Designing a minibinder for a phage terminase small subunit

The target is a putative P27-family phage terminase small subunit from Bacillaceae, possibly just one domain of it. Its site is mostly helical, with nonpolar patches among charged side chains, and includes short strands and an N-terminal loop.

Target sequence: MSRKYSKEKQNEQIAAEIEKWNATLSKMPSNKREAAQVLVERVAFMTVTLRILEEDIKAKGPTYRFVNGSQKMHVENPSQKSYNTMINRYTAACDKLLAMVPNAPVDIDKVQAKKQRSAEDLV

The binder has 94 residues, forming two helices joined by a loop.

Starting binder: KKKKEKEELKEELKLAKKLLKRLAKRSSEEDIAFLDLAEDIFPDDEDGISPDTYKKFIKIAEKPADDLEKLLKLFMKLIKLLEEIEKEEAKKKK

Here is the predicted structure of the unmutated complex.
């Protein structure tokens, strides 16, 4: 029976995120790269973690059935609660890493395509 | 005077690097605990989740967020120290 969140699969995804960050930060001054690499590894892990939490929220919704003895009630999905805790710290770390790249490329075509698709979706 | 301040900056940088590496190693070990828990805690939920399991999940999931916040602060301190050292070195090349 295959596991949804196997360690091997997650480690592969983490390594792929690290490679993407390394390419993005390739022009960062070398004296800053060692410290940045530590942060990249944490951010890559959190990217994968946020995906896992998002999939659980999509499958089970933002509330969860809570059982305490004979009492049953709905509380916030623990995945939703954890996602809300992580997302701001994740975003802040990503922003700081990108700010360290002196001439970070902006993919204008991707930004324009995203805006164009969003407008078409609203129609 | 000026030489002493630069040496103090370099020593502070060395300490910040050591702290960064130690925290990152500890945080990496906590990541493994979260991945292990994720395999067990996202079950079929026919009967819901117990209070103890809920609290355990929240506690373990908070650690990566707390560690990332600490690492980010230490990273920014390191960058600031590096920039101050570069400024002092640039003054000497004039």
């Amino acid at each position: 029976m295959s596991r949804k969140y196997s360690k091997e699969k997650q480690n592969e995804q983490i390594a792929a995120e690290i490679e993407k960050w390394n390419a993005t930060l390739s022009k960062m001054p070398s004296n800053k790269r060692e410290a940045a690499q530590v942060l990249v590894e944490r951010v890559a892990f959190m990217t994968v973690t946020l995906r896992i939490l998002e999939e659980d929220i999509k499958a089970k919704g933002p509330t969860y059935r809570f059982v305490n003895g004979s009492q049953k009630m709905h509380v916030e999905n623990p995945s939703q609660k954890s996602y809300n805790t992580m997302i701001n710290r994740y975003t802040a770390a990503c922003d700081k890493l990108l700010a360290m790249v002196p001439n970070a490329p902006v993919d204008i075509d991707k930004v324009q395509a995203k805006k164009q698709r969003s407008a078409e979706d609203l129609v | 005077k000026k030489k002493k301040e630069k040496e103090e900056l370099k020593e502070e940088l060395k300490l910040a690097k050591k702290l960064l590496k130690r925290l990152a190693k500890r945080s990496s070990e906590e990541d493994i605990a979260f991945l292990d828990l994720a395999e067990d805690i996202f079950p079929d939920d026919e009967d819901g989740i117990s209070p103890d399991t809920y609290k355990k999940f929240i506690k373990i999931a908070e650690k990566p967020a707390d560690d990332l916040e600490k690492l980010l602060k230490l990273f920014m301190k390191l960058i600031k120290l590096l920039e101050e050292i570069e400024k002092e070195e640039a003054k000497k090349k004039k």

Every structure and binding outcome here is computed, not measured. Each trial mutates the template, the best binder so far, and is compared with it.

Trial 1. What follows from Ala24Asn in helix 1 and Ala61Val in helix 2? Result: By the model, the variant is more likely to bind, and it becomes the template. Both alanines only graze the target. Asn24 rests against target Val38 and hydrogen-bonds to Glu41, while Val61 settles onto target Ser82 and Met86. Both plausibly fill spare room, though their effects cannot be separated.

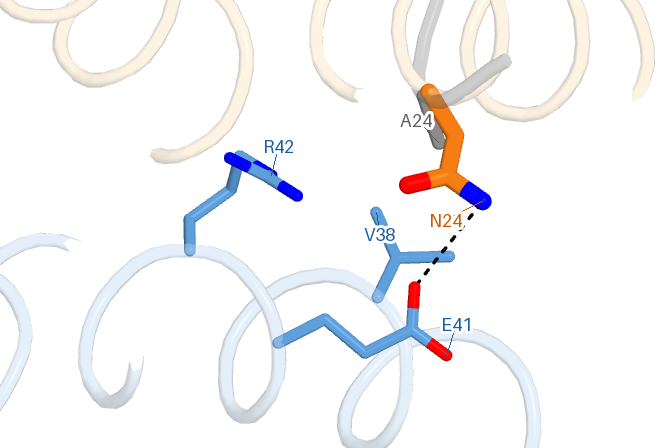
Ala24Asn beside target Val38, Glu41 and Arg42, with the old side chain gray, the new one orange and target residues blue. Throughout, dashed lines are the polar contacts of just the one model drawn; a bond that most other predictions lack is treated as absent in the text.

Trial 2. How do Asp40Lys in helix 1, Pro43Gly in the loop and Met76Asp in helix 2 fare? Result: The model finds binding far less likely, so the template stays. The variant cannot be placed reliably. Of the original residues, only Met76 steadily touches the target, at Lys96. Losing that packing or loosening the loop with glycine might be responsible.

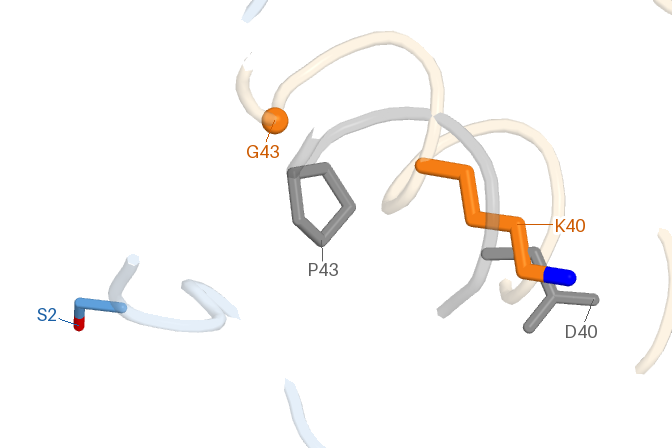
Pro43Gly and Asp40Lys with target Ser2.

Trial 3. What do Lys17Leu, Leu20Met and Leu35Gln do in helix 1? Result: Predicted binding becomes more likely, and all three carry forward in a new template. Leu17 adds packing against target Glu34 and Ala35, and Met20 keeps leucine's contacts with target Ala35 and Val38. Gln35 leaves target Phe45 but hydrogen-bonds to Asn11, its amide apparently suiting this polar patch. Binder Lys21 also gains a salt bridge to target Glu34. No single mutation can claim the gain.

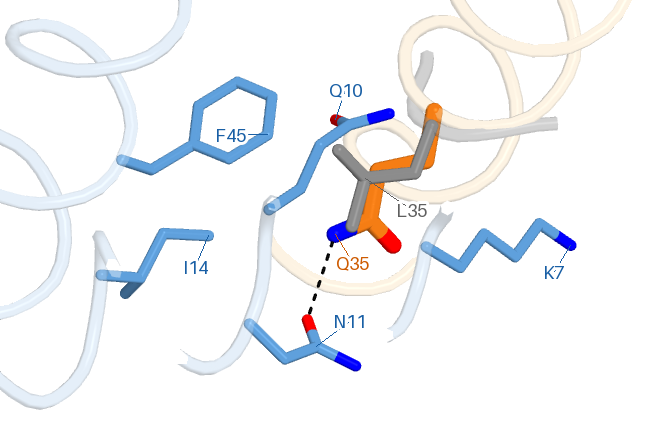
Leu35Gln among target Lys7, Gln10, Asn11 and Phe45.

Trial 4. What about Glu39Trp in helix 1 with Pro51Thr in helix 2? Result: This variant is less likely to bind, by the model, and is dropped. Glu39 forms a salt bridge with target Arg3 and a hydrogen bond to the Lys7 backbone, whereas tryptophan only leans on target Tyr5. Thr51 keeps target Phe66 but loses Asn68. An aromatic ring seems a poor substitute for an acid beside this basic segment.

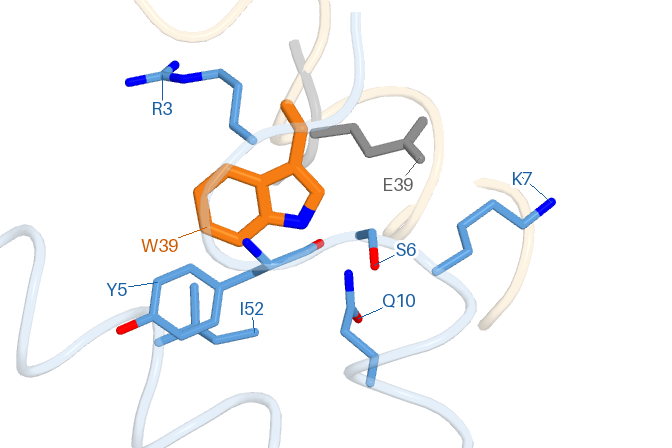
Glu39Trp near target Arg3, Tyr5, Ser6 and Lys7.

Trial 5. How does Asp36Glu in helix 1 combine with Phe57Lys and Leu72Ala in helix 2? Result: The model rates binding less likely, and the template stands. Glu36 loses aspartate's salt bridge to target Lys7. Lys57 gives up target Leu53 and Ser79 and brings positive charge near Lys60. Alanine cannot reach target Leu39, Ala92 and Ala93 as Leu72 does. Each could contribute.

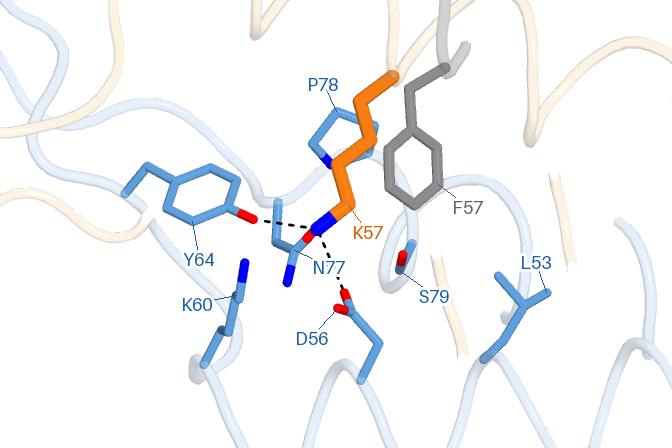
Phe57Lys near target Leu53, Lys60, Pro78 and Ser79.

Trial 6. What happens with Tyr54Gln and Ile79Val in helix 2? Result: The variant is about as likely to bind, by the model, and is not adopted. Gln54 keeps target Pro78 but loses tyrosine's contacts with Phe66, Val75 and the Glu76 backbone. Val79 retains target Met100 but not Lys32. Binder Ile49 also loses strand contacts, while binder Ser50 picks up target Phe66. The contacts do not explain why these losses cost so little.

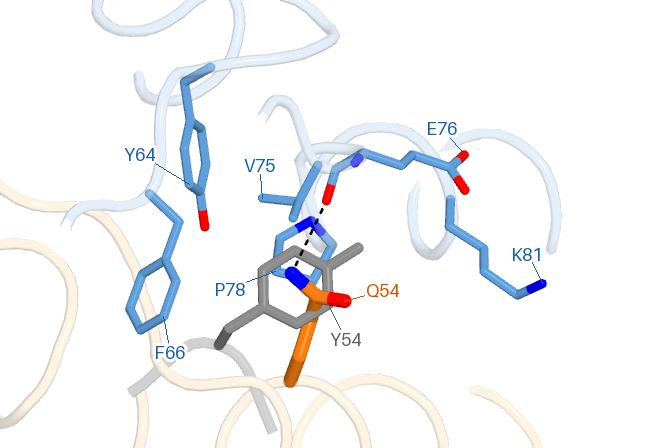
Tyr54Gln beside target Phe66, Val75, Glu76 and Pro78.

Trial 7. What comes of Asp31Asn in helix 1 with Phe57Leu and Glu62Tyr in helix 2? Result: Binding is predicted to be less likely, so none is kept. The binder shifts position. Neutral Asn31 loses the salt bridge to target Arg42 and hydrogen-bonds to Gln10 and Thr49 instead. Leu57 trades target Leu53 and Ser79 for Tyr64, and Tyr62 reaches target Lys81 and Ser82. The overall rearrangement may matter more than any one contact.

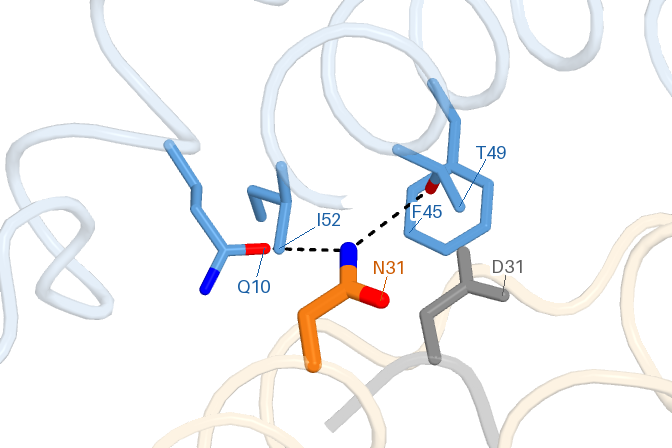
Asp31Asn with target Gln10, Phe45, Thr49 and Ile52, the old binder overlaid on the new pose.

Trial 8. What is the effect of Ser28Arg and Phe34His in helix 1 plus Ile58Val in helix 2? Result: The template stays, as the model makes this variant less likely to bind. Arg28 exchanges a hydrogen bond to target Arg42 for a salt bridge with Glu41. Phe34 covers target Phe45, Thr49 and Ile52, but the smaller, more polar histidine meets only Phe45. Val58 loses target Pro78. Lost nonpolar packing probably outweighs the new charge pair.

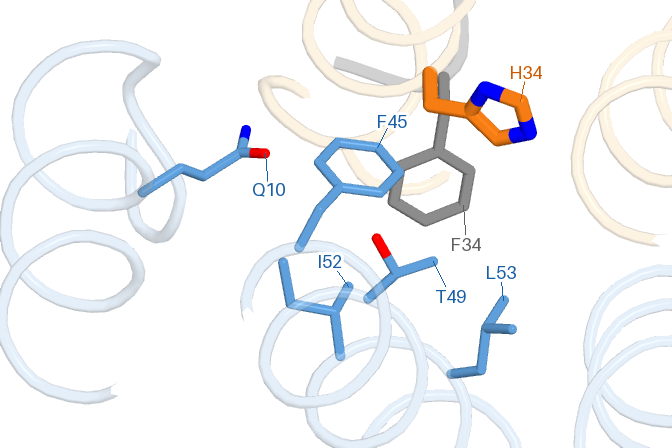
Phe34His beside target Phe45, Thr49 and Ile52.

Trial 9. How does the binder respond to Lys21Ile and Phe34Asn in helix 1 with Phe75Glu in helix 2? Result: It is far less likely to bind, by the model, and all three are discarded. No trustworthy arrangement emerges. In the template, Lys21 pairs with target Glu34, Phe34 covers the patch around target Phe45, and Phe75 nestles among target Ala35, Ala36, Leu39, Lys96 and Met100. Polar replacements probably suit these largely nonpolar patches badly.

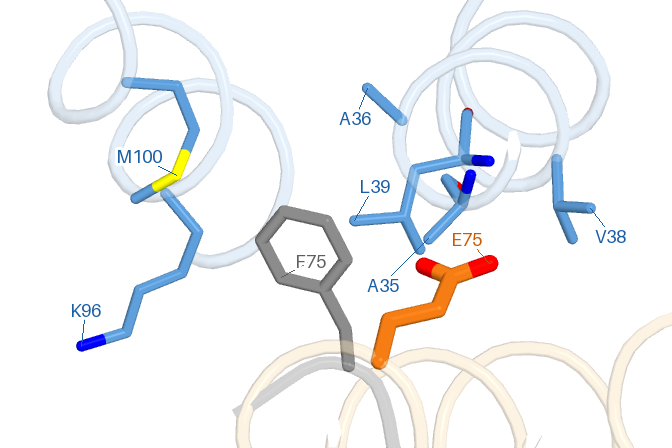
Phe75Glu near target Ala35, Leu39, Lys96 and Met100, overlaid on the template's pose.

Trial 10. Where do Gln35His and Glu39Lys in helix 1, with Asp45Ile in the loop, lead? Result: The predicted chance of binding falls sharply, and the template remains. The variant's placement is uncertain. Lysine reverses the charge that pairs with target Arg3, which may cause repulsion, and histidine may not reproduce glutamine's bond to target Asn11. Asp45 only brushes target Lys60, so contacts say little about its role.

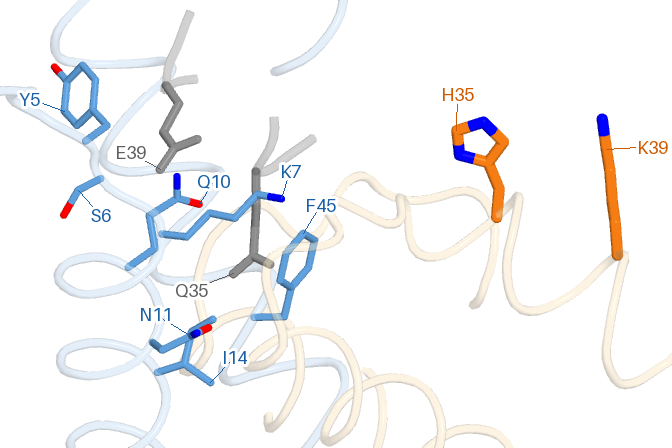
Glu39Lys and Gln35His near target Lys7, Gln10 and Asn11, overlaid on the template's pose.

Trial 11. What if Asn24Leu in helix 1 joins Asp47Trp and Ile49Tyr in the loop? Result: The model judges binding much less likely, and the variant is dropped. Leu24 keeps target Val38 but cannot hydrogen-bond to Glu41 and Arg42. Ile49 lies against target Tyr64 and Phe66, pairing backbone to backbone with Arg65 and Val67. Tyr49 abandons that strand for target Lys60 and Pro78, and Trp47 hardly reaches the target. The bulky rings may displace the loop.

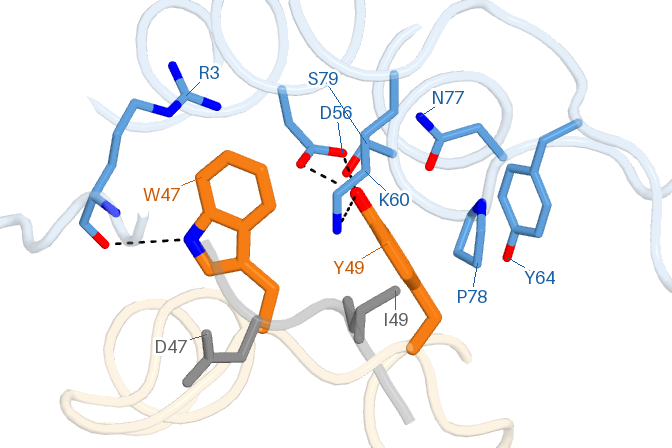
Ile49Tyr and Asp47Trp near target Lys60, Tyr64 and Pro78, the old binder overlaid on the new pose.

Trial 12. What do Phe42Leu in helix 1 and Glu62Ile in helix 2 bring? Result: The modelled likelihood of binding is essentially unchanged, as is the template. Leu42 keeps target Tyr5, loses Ile52 and Leu53, and hydrogen-bonds through its backbone to target Lys60. Position 62 makes little contact either way. A ring at 42 appears dispensable.

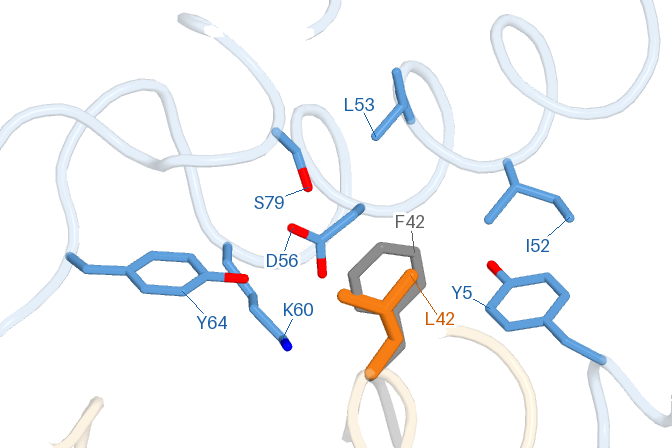
Phe42Leu near target Tyr5, Ile52, Leu53 and Lys60.

Trial 13. How do Ile49Glu in the loop and Tyr54Val in helix 2 play out? Result: They leave the binder less likely to bind, by the model, and are not kept. Glu49 replaces isoleucine's packing and strand pairing with a backbone hydrogen bond to target Tyr64, and Val54 holds only target Pro78. Since Gln54 is tolerated with similar losses in trial 6, suspicion falls on putting charge at 49, though valine may contribute.

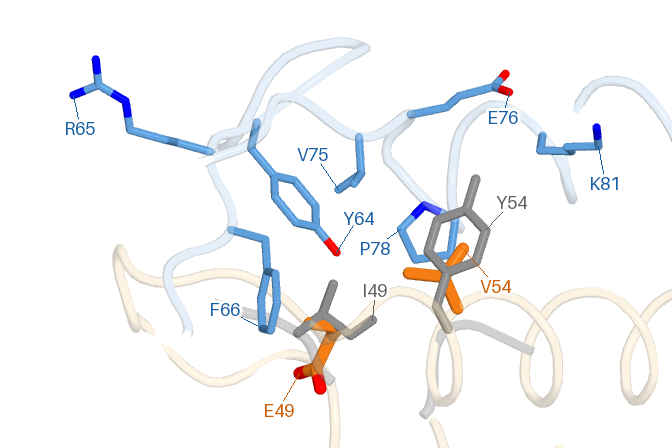
Ile49Glu and Tyr54Val beside target Tyr64, Arg65, Phe66 and Pro78.

Trial 14. What follows from Glu39Asp in helix 1 with Val61Trp and Leu82Thr in helix 2? Result: Binding is predicted to be about equally likely, so the template stays. Asp39 preserves the salt bridge to target Arg3, and Thr82 still meets target Asn31 and Lys32. Trp61 extends to target Phe45, Thr49, Leu53 and Thr85, but binder Asp66 loses its salt bridge to target Arg89. Gains and losses may cancel.

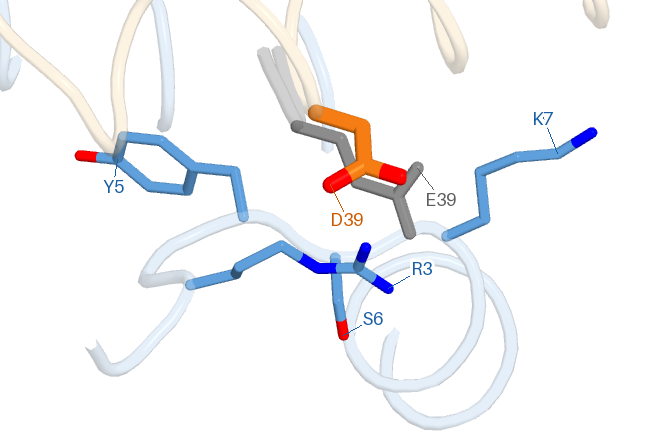
Glu39Asp near target Arg3, Ser6 and Lys7.

Trial 15. What about Asp31Leu and Phe42Gln in helix 1 with Phe57Asn in helix 2? Result: The model finds binding neither more nor less likely, and the template holds. Leu31 swaps the salt bridge to target Arg42 for packing on Met46 as well as Phe45. Gln42 keeps only target Tyr5, while Asn57 retains target Pro78 and gains a backbone hydrogen bond to Ser82. Evidently neither ring nor that salt bridge is indispensable, perhaps because the new contacts compensate.

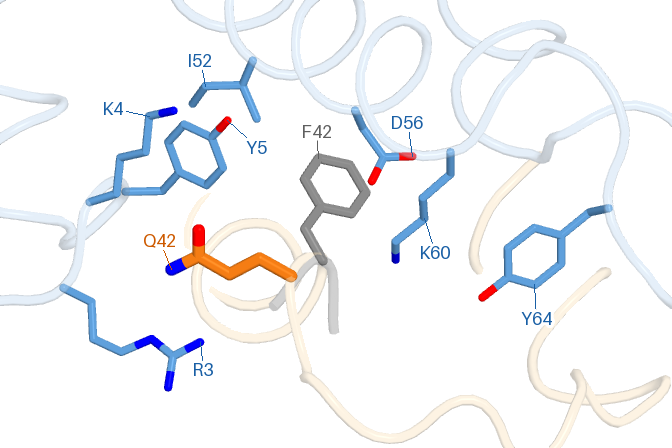
Phe42Gln near target Tyr5, Ile52 and Lys60.

Trial 16. What happens with Phe34Tyr in helix 1 and Asp45Trp in the loop? Result: By the model, binding is far less likely, and the pair is discarded. The complex has no dependable predicted structure. Tyrosine adds a hydroxyl where Phe34 meets target Phe45, Thr49 and Ile52. Asp45 scarcely touches the target, yet both trials making it hydrophobic fare very poorly, hinting that it supports the loop's shape.

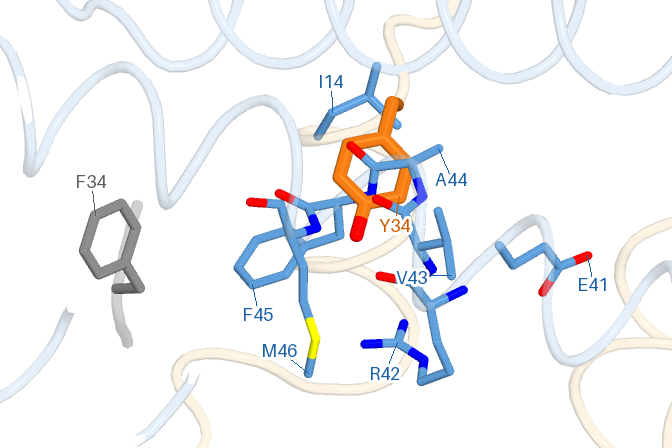
Phe34Tyr near target Arg42, Phe45 and Met46, overlaid on the template's pose.

Trial 17. How does Phe34Tyr fare alongside Phe42Glu, also in helix 1? Result: The variant is less likely to bind, by the model, and the template stays. Tyr34 keeps target Phe45 but trades Thr49 and Ile52 for Met86. Glu42 loses phenylalanine's packing, making only a backbone hydrogen bond to target Lys60. Either could hurt, but the milder decline suggests that Asp45Trp contributes in trial 16.

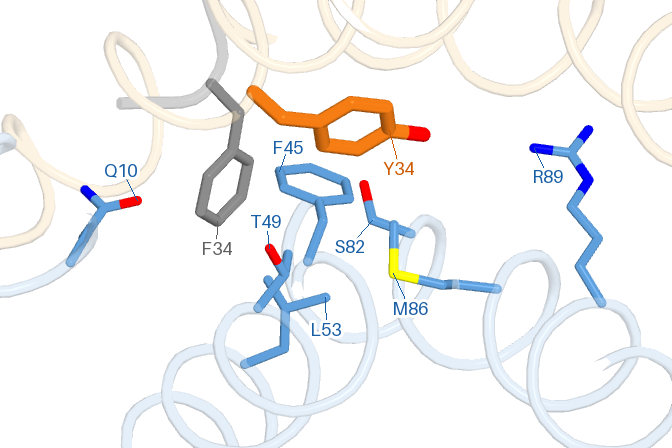
Phe34Tyr near target Phe45, Thr49 and Met86.

The best design is the template from trial 3, carrying Lys17Leu, Leu20Met, Ala24Asn, Leu35Gln and Ala61Val. The model is confident of its interface and rates it far more likely to bind than the starting binder.

Final binder: KKKKEKEELKEELKLALKLMKRLNKRSSEEDIAFQDLAEDIFPDDEDGISPDTYKKFIKIVEKPADDLEKLLKLFMKLIKLLEEIEKEEAKKKK

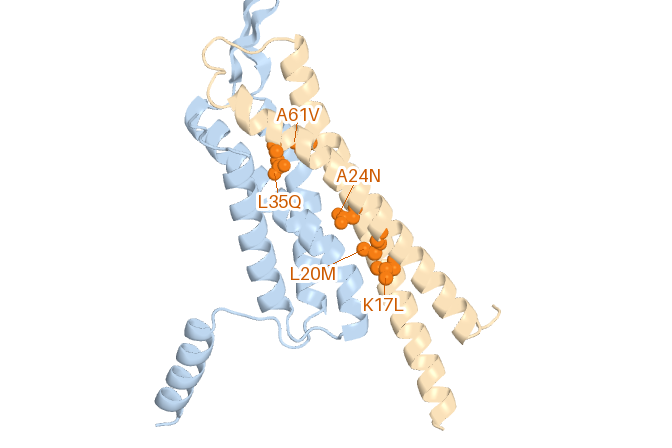
The final complex, with the target pale blue, the binder pale orange and side chains that differ from the start as orange spheres.

The predictions favor nonpolar anchors with well-placed polar partners, though every trial combines mutations, so individual preferences are inferences. The likely anchors are binder Phe34 by target Phe45, Ile49 along the target strand, and Leu72 and Phe75 around target Leu39. Nonpolar side chains also suit binder positions 17, 20 and 61. Amides at binder 24 and 35 can hydrogen-bond to target Glu41 and Asn11, and an acid of either length at binder 39 pairs with target Arg3. Binder positions 31, 42, 54 and 57 accept some uncharged replacements. The predictions disfavor polar groups at binder 34 and 75, charge at 42, 49 and 57, loss of the acid at 39, and bulky hydrophobic additions to the loop.